The target is a nuclear transport factor 2 family protein from Gammaproteobacteria.

Target sequence: MANDIRSVLHTFNEAFSNQRLDEVMEYFADNSEFREMNGHTARGKDKVRKAIKTVFSGTYGKLTFTEKAMLVDEQNNTASFAWYCQHDMLPVEGMTFAQKCIAAFIKLRFGKSFHWEGMDYFVFNDDLKIVSKQSYGRAAIPKFIRGSAPR

Starting minibinder: DDDDDDEEDADIAKSDAQFESFLERVKQNSSTTDPQALEEIADIHDEARKNLKFFRKLMPSDAGNFSYFFFMVFFVPPN

Folding the sequences together gives this model.
């Protein structure tokens, strides 16, 4: 079981990169928030769950986050996690026809695998639950690079 | 009312200030801070912060999944 912020973020990322929604949600505090890259903030655990469920829908492929860098301020329970996000355009059961069409277009345009980069800023409470997760994309329009992320 | 976008902009500014304070605190603990990690994270944040206003203009907060798809299409040159 994770017992410091760095370990929590590593296990959180594994759960997130494996689309384990219920497990991912256990890392969030009840009064948590998630600010998406467009500046919109989902407030409260129910709205955070809905936002993350959309990420896991499969329309944009399976997303895997690989660590580029991590900074932790243990004294203030805060951290930043820089990543590559790899998209693998794999079939997902349960997708609607519209979602399948969108996924097919993305795959045609960018290939079966592509990646981009960004970071998250995290605030934790004393129980090491996420109170705030703030996402940043490196560029205003993500620059997708064909192929697997470096590592 | 249309002031929701102004409230989100204020939230973003507060978040940027919080992150700048985080970087300053981590930098002051330089004996335990990986300088490559510090440079990488600072660079990503600086680039992201400069372009967030532009990003919000392209992807309204209430657009959902179609906004993300719209972004992907913008990488396609006209030809």
């Amino acid at each position: 079981m994770a017992n410091d912020i760095r370990s929590v973020l590593h296990t959180f990322n594994e759960a997130f990169s494996n689309q384990r929604l219920d497990e991912v949600m256990e890392y969030f505090a009840d009064n948590s928030e998630f600010r998406e890259m467009n500046g919109h903030t989902a407030r409260g655990k129910d709205k955070v769950r809905k936002a993350i469920k959309t990420v896991f829908s499969g329309t944009y492929g399976k997303l895997t986050f690989t660590e580029k860098a991590m900074l932790v301020d243990e004294q203030n329970n805060t951290a930043s996690f820089a990543w590559y996000c790899q998209h693998d355009m794999l079939p997902v059961e349960g997708m609607t026809f519209a979602q399948k069409c969108i996924a097919a277009f993305i795959k045609l345009r960018f290939g079966k695998s592509f990646h981009w980069e960004g970071m998250d800023y995290f605030v934790f409470n004393d129980d090491l639950k996420i109170v705030s997760k703030q996402s940043y994309g490196r560029a205003a329009i993500p620059k997708f690079i064909r192929g697997s992320a470096p590592r | 009312d249309d002031d929701d976008d102004d409230e989100e902009d204020a939230d973003i500014a507060k978040s940027d200030a919080q992150f700048e304070s985080f970087l300053e605190r981590v930098k002051q603990n330089s004996s335990t801070t990986d300088p490559q990690a510090l440079e990488e994270i600072a660079d990503i944040h600086d680039e992201a912060r400069k372009n967030l206003k532009f990003f919000r203009k392209l992807m309204p907060s209430d657009a959902g999944n179609f906004s993300y798809f719209f972004f992907m299409v913008f990488f396609v040159p006209p030809n």

Every structure and effect on binding here is a prediction, perhaps a reasonable one, but never a measurement.

What does the edit F19M do in the binder's first helix, where Phe19 rests against target Met119 and Tyr121? The design ranks higher and becomes the running best, the base for each new step until another outranks it. Met19 keeps both partners, and binder Ile41 now reaches target Met119 too. A flexible side chain may fit this hydrophobic patch better than a rigid ring.

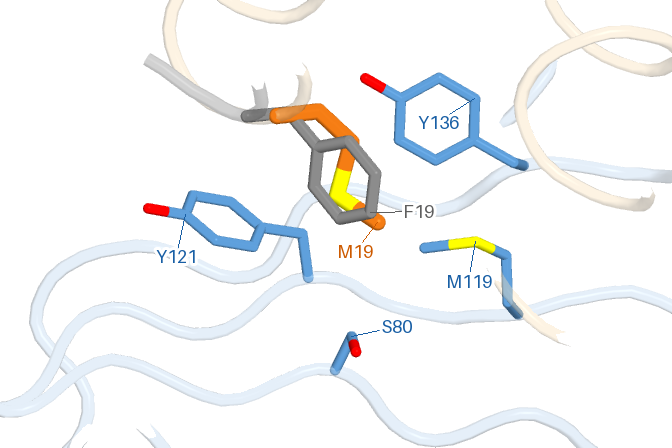
F19M beside target Met119 and Tyr121, with the old side chain gray, the new one orange and target residues blue. Throughout, dashed lines are the polar contacts of just the one model drawn; some don't hold up in repeat predictions, and the text doesn't count them.

How does D11M fare, given that Asp11 hydrogen-bonds to target Thr41 and forms a salt bridge with Arg43? The ranking is unchanged, so the running best stays. Met11 lies against target Arg35 instead, and this packing may offset the missing polar bonds.

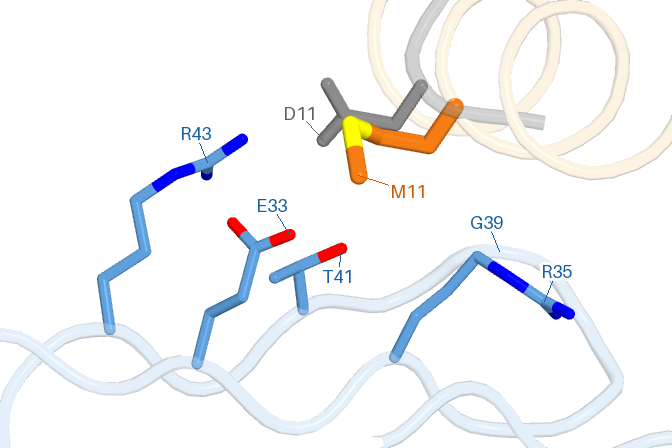
D11M near target Arg35, Thr41 and Arg43.

What about S15A, A48N, N51L and P78A together? Ser15 hydrogen-bonds to target Arg35, Gln134 and Tyr136, Ala48 meets Tyr136, Asn51 bonds to the Arg138 backbone, and Pro78 touches Arg109. The result is a predicted loss. Asn48 adds bonds to the target's backbone, but Ala15 and Leu51 give up their predecessors' hydrogen bonds. No single edit can be blamed.

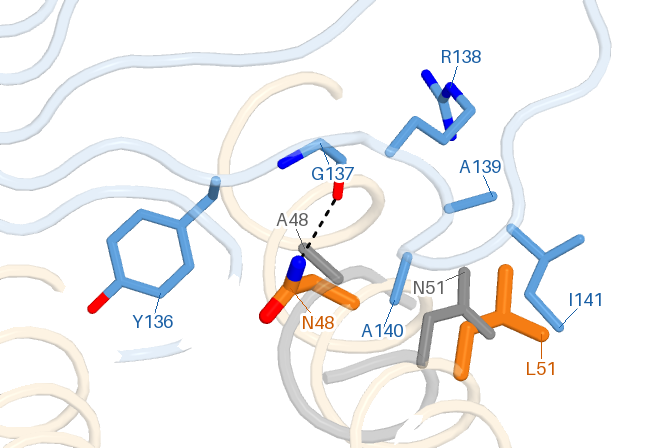
A48N and N51L along target Tyr136 to Ile141.

What follows from N51S, N65P, F66L and Y68M? Asn51 and Asn65 hydrogen-bond to the target's Arg138 and Glu36 respectively, Phe66 covers Thr54, Val55 and Tyr60, and Tyr68 grazes Asn38. The design ranks about level. Ser51 bonds to the backbone of target Ala140, and Met68 settles among Met37, Asn38, Ala140 and Pro142, perhaps balancing the sparser contacts of Pro65 and Leu66.

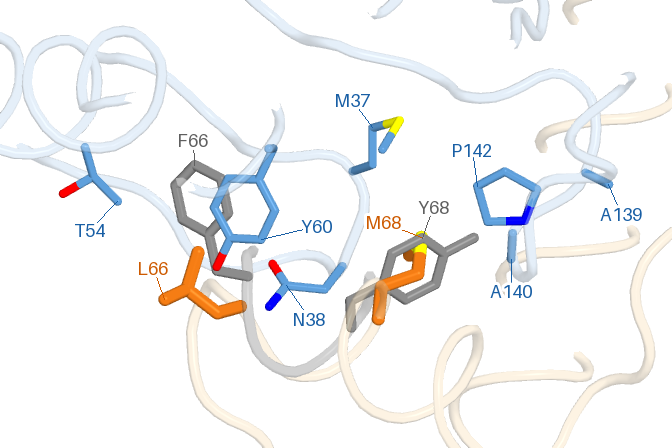
F66L and Y68M with target Met37, Asn38, Tyr60 and Pro142.

How do D16F, A37F, L38K and V76K compare? Asp16 hydrogen-bonds to target Tyr136, Ala37 and Leu38 both lean on Leu71, and Val76's backbone bonds to Arg109. The set is computed to be highly unfavorable, and no reliable pose emerges. Bulk and charge beside the target's hydrophobic Leu71 are plausible causes, though untested separately.

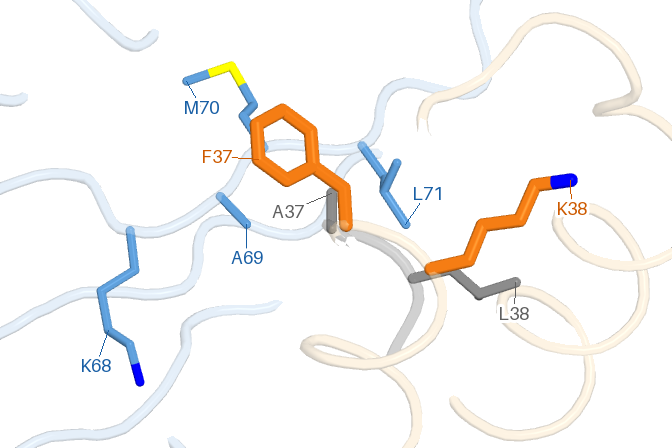
A37F and L38K near target Ala69, Met70 and Leu71.

What happens with F66I alone, at the third-helix ring that covers target Thr54, Val55 and Tyr60? The ranking holds steady. Ile66 makes no lasting contact and the binder shifts, with its Phe54 reaching target Ile141. Other contacts apparently make up for the ring.

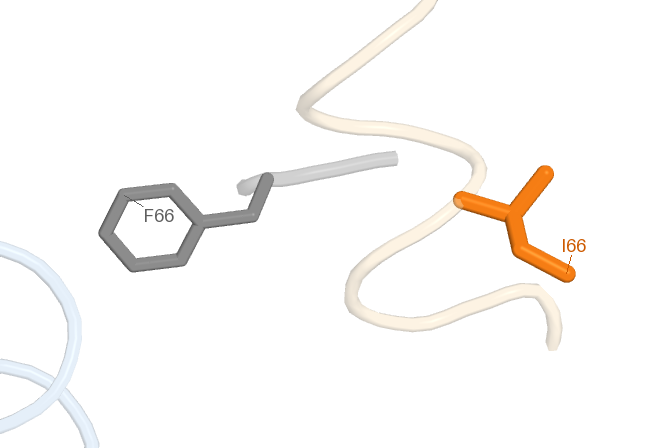
F66I, with the old binder laid onto the new pose and no target residue close enough to draw.

And Q18A, at a glutamine that hydrogen-bonds to target Gln134? There is no predicted change. Ala18 only brushes target Tyr121, while binder Ser15 now packs against Gln134, so the bond seems dispensable.

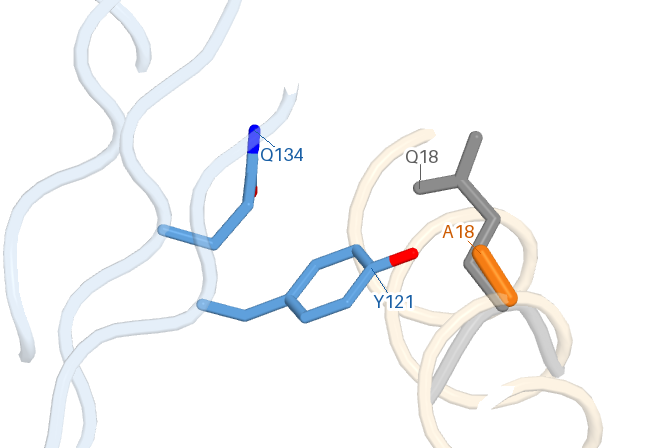
Q18A beside target Tyr121 and Gln134.

Where do S15Q, R25T, I41Y and L52Q lead? Ser15 bonds to target Arg35, Gln134 and Tyr136, Arg25 pairs with Asp73, Ile41 nestles among Ala69, Met70, Leu71, Ser80 and Met119, and Leu52 touches Asn38. The design ranks far lower. Both glutamines form hydrogen bonds, but Thr25 cannot keep the salt bridge, Tyr41 misses target Ala69 and Met70, and binder Met19 loses target Met119. The large ring may disturb the packing.

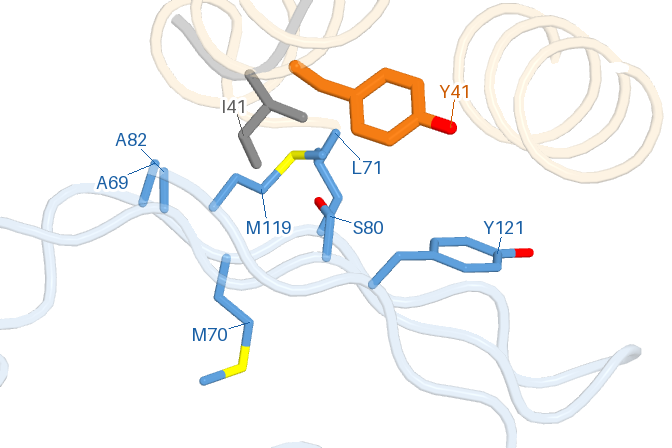
I41Y among target Ala69, Leu71, Ser80 and Met119.

What does F70H do, where Phe70 only skims target Tyr60? It ranks much the same. His70 hydrogen-bonds to that tyrosine, but binder Glu40 loses its salt bridge to target Arg138, and the changes may cancel.

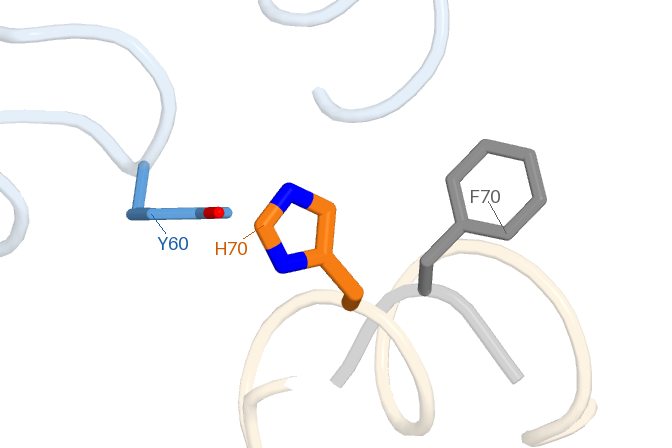
F70H beside target Tyr60.

What comes of S15A, A48V, M72Q and P77A? Ser15 bonds to target Arg35, Gln134 and Tyr136, Ala48 meets Tyr136, Met72 grazes Ala140, and Pro77 grazes Arg109 and Pro142. The combination is computed to be neutral. Ala15 sheds the bonds and Gln72 has no steady partner, but Val48 extends to target Met119 and Ala77 finds Ile141. Added packing may compensate, which suggests Ser15 is not essential.

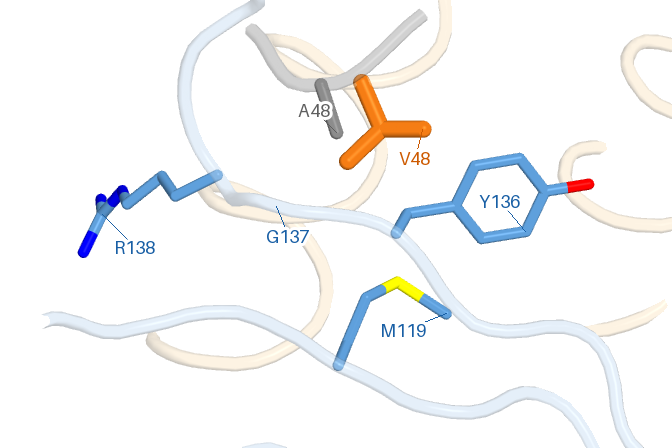
A48V near target Met119 and Tyr136.

How do E7P, L23I, Y68D and F74M fare, at residues that lightly touch target Arg43, Leu71, Asn38 and Phe105 respectively? They bring a predicted loss. Asp68 bonds to target Asn38 and Met74 packs against Phe105, yet binder Ile41 loses target Met70 and Met119. Proline might disturb the first helix, but the contacts leave the cause unclear.

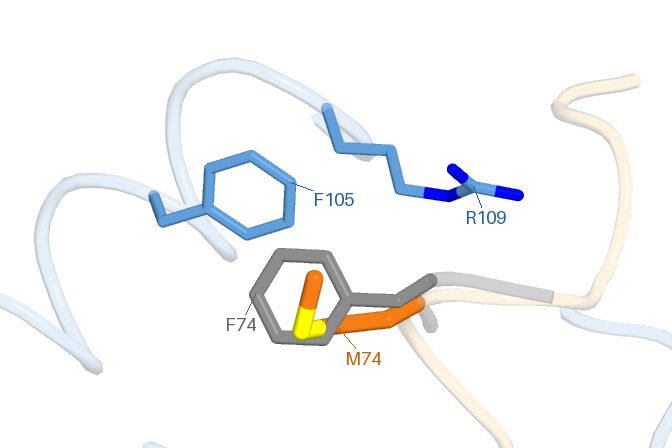
F74M beside target Phe105 and Arg109.

What about F22L, I41K, V76I and P77M? Phe22 spans target Leu71, Asp73, Thr78, Ala79, Ser80 and Tyr121, Ile41 fills the neighboring patch, and Val76 and Pro77 sit by Arg109. The predicted loss is large, with no dependable pose. Shrinking the ring while placing a charge in a largely hydrophobic site probably undermines the interface.

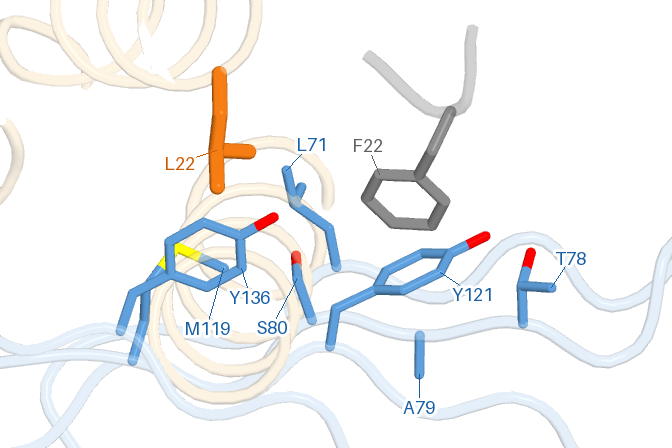
F22L near target Leu71, Ser80 and Tyr121, with the variant laid onto the earlier design's pose.

What do E8D, R25N, I41L and R56G bring? Glu8 hydrogen-bonds to target His40, Arg25 pairs with Asp73, Ile41 sits between Leu71 and Met119, and Arg56 bonds to the Asn38 backbone. The design ranks much lower. Leu41 keeps most of its partners, Asn25 offers only a hydrogen bond to target Asp73, and Asp8 and Gly56 scarcely make contact. The missing salt bridge or a helix loosened by glycine could contribute.

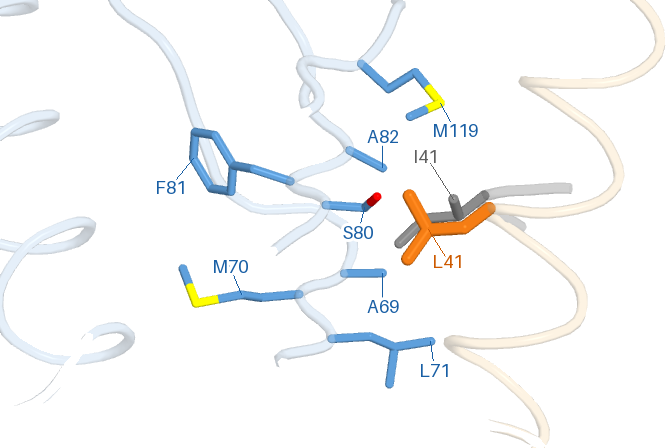
I41L among target Ala69, Leu71, Ser80 and Met119.

How does the binder respond to I44V, A48L, L52M and Y68F? Ile44 lies on target Gly118, Met119 and Arg138, Ala48 on Tyr136, and Leu52 on Asn38, which Tyr68 also grazes. These edits are computed to be strongly unfavorable. Val44 loses target Gly118, Met52 and Phe68 leave Asn38, and binder Glu47 loses its salt bridge to target Arg138. Even all-hydrophobic replacements may unseat the second helix.

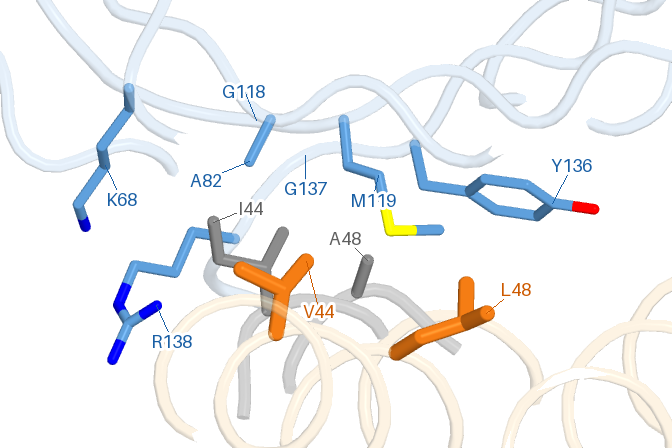
I44V and A48L near target Met119, Tyr136 and Arg138.

What does F66M do at the ring covering target Thr54, Val55 and Tyr60? The ranking hardly moves. Like isoleucine, Met66 finds no stable partner, again suggesting that this patch contributes little.

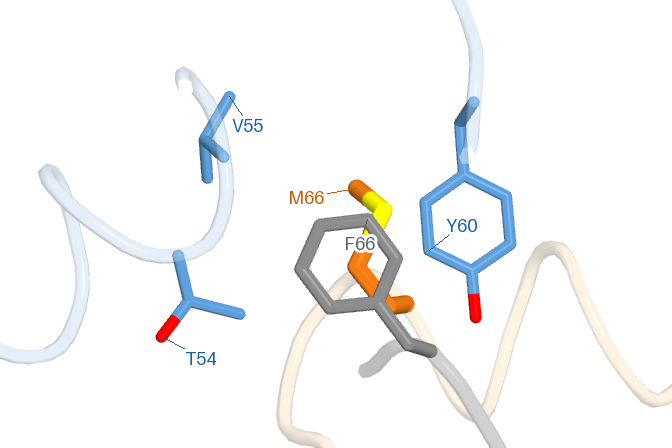
F66M near target Thr54, Val55 and Tyr60.

What results from E8V, D16N, N51S and F54V? Glu8 hydrogen-bonds to target His40, Asp16 to Tyr136 and Asn51 to the Arg138 backbone, while Phe54 brushes Ala140. This is a predicted gain, and all four edits join the running best. Val8 packs against target Gly39 and His40, Asn16 keeps its bond, Ser51 bonds to the Ala140 backbone, and Val54 has no steady contact. Binder Ala48 also gains a backbone bond to target Arg138. A closer fit along that loop may help, but no edit earns the credit alone.

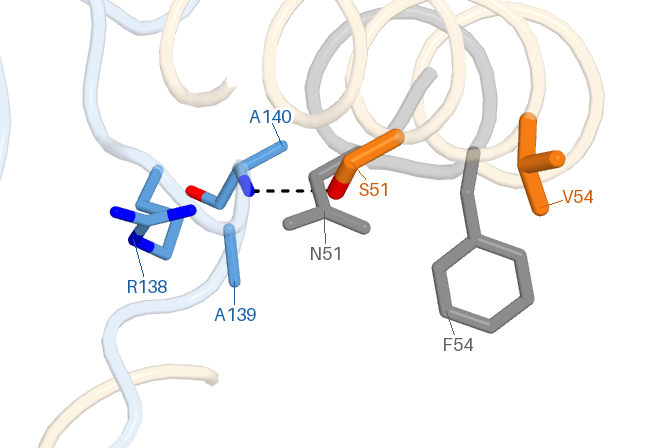
N51S and F54V beside target Arg138, Ala139 and Ala140.

And A48S, where Ala48 rests on target Tyr136 and Arg138? The design ranks level with the new running best. Ser48 bonds to the backbone of target Gly137, but binder Asn16 and His45 lose their bonds to target Tyr136, apparently an even trade.

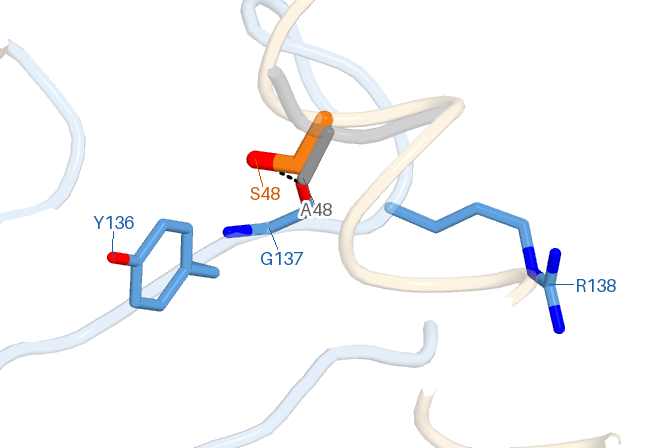
A48S beside target Tyr136, Gly137 and Arg138.

How do F22V, A37S, I44Y and V73Q fare? Phe22 and Ala37 share target Leu71, Ile44 lies over Gly118, Met119 and Arg138, and Val73 touches Pro142 and Phe144. The design ranks far lower, and its pose is uncertain. Valine probably underfills the ring's broad site, while tyrosine may crowd the isoleucine's.

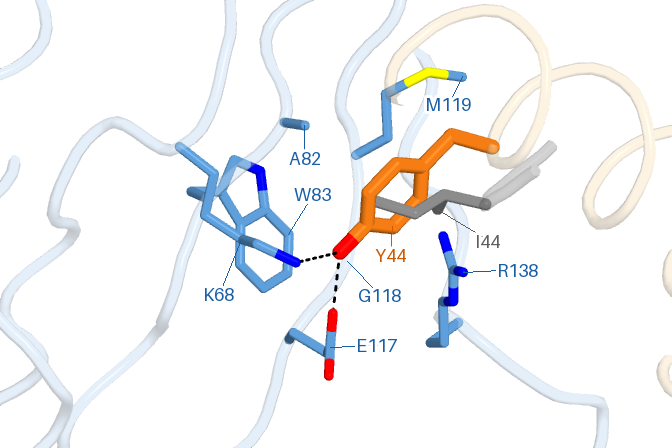
I44Y near target Gly118, Met119 and Arg138.

What happens with H45F, N65P, F69V and M72V? His45 hydrogen-bonds to target Tyr136, Asn65 skims Asn38 and His40, Phe69 touches Met37, and Met72 touches Ile141. The predicted effect is neutral. Phe45 still packs against target Tyr136, Pro65 loses touch, and Val69 and Val72 move to target Tyr60 and Phe144. The third helix seems able to swap hydrophobic partners.

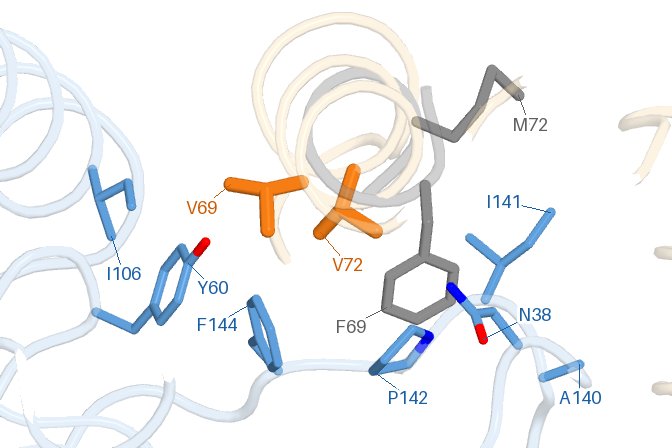
M72V and F69V near target Tyr60, Ile141 and Phe144.

The best design overall carries E8V, D16N, F19M, N51S and F54V. It ranks higher than the start, and its interface is predicted with confidence.

Final minibinder: DDDDDDEVDADIAKSNAQMESFLERVKQNSSTTDPQALEEIADIHDEARKSLKVFRKLMPSDAGNFSYFFFMVFFVPPN

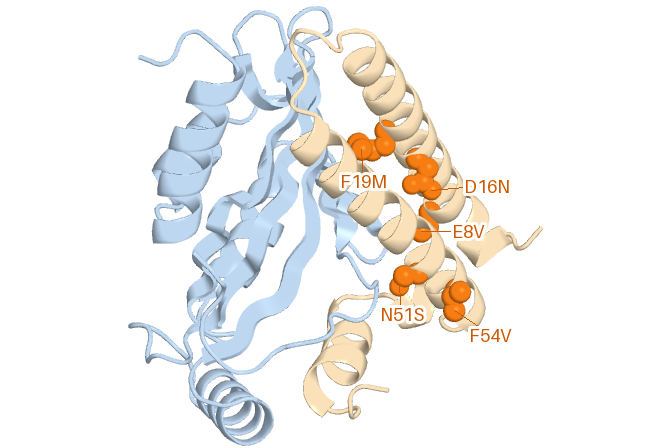
The final complex, with the target pale blue, the binder pale orange and side chains that differ from the start as orange spheres.

The predictions favor a hydrophobic core against the target's strands around Leu71, Ser80, Met119 and Tyr121. On the binder, that means flexible methionine at 19, a broad ring at 22, isoleucines at 41 and 44, and nonpolar Ala37 and Leu38. Arg25 adds a salt bridge to target Asp73, while small side chains at binder 48 and 51 suit the target's Tyr136 to Ala140 stretch. Binder positions 11, 18, 66 and 70 appear tolerant, and extra hydrogen bonds alone bring no predicted gain.

The predictions argue against shrinking binder Phe22 or Arg25, reshaping Ile41 or Ile44, and putting charge into the core. Each warning rests on edits made in groups, so individual contributions remain uncertain.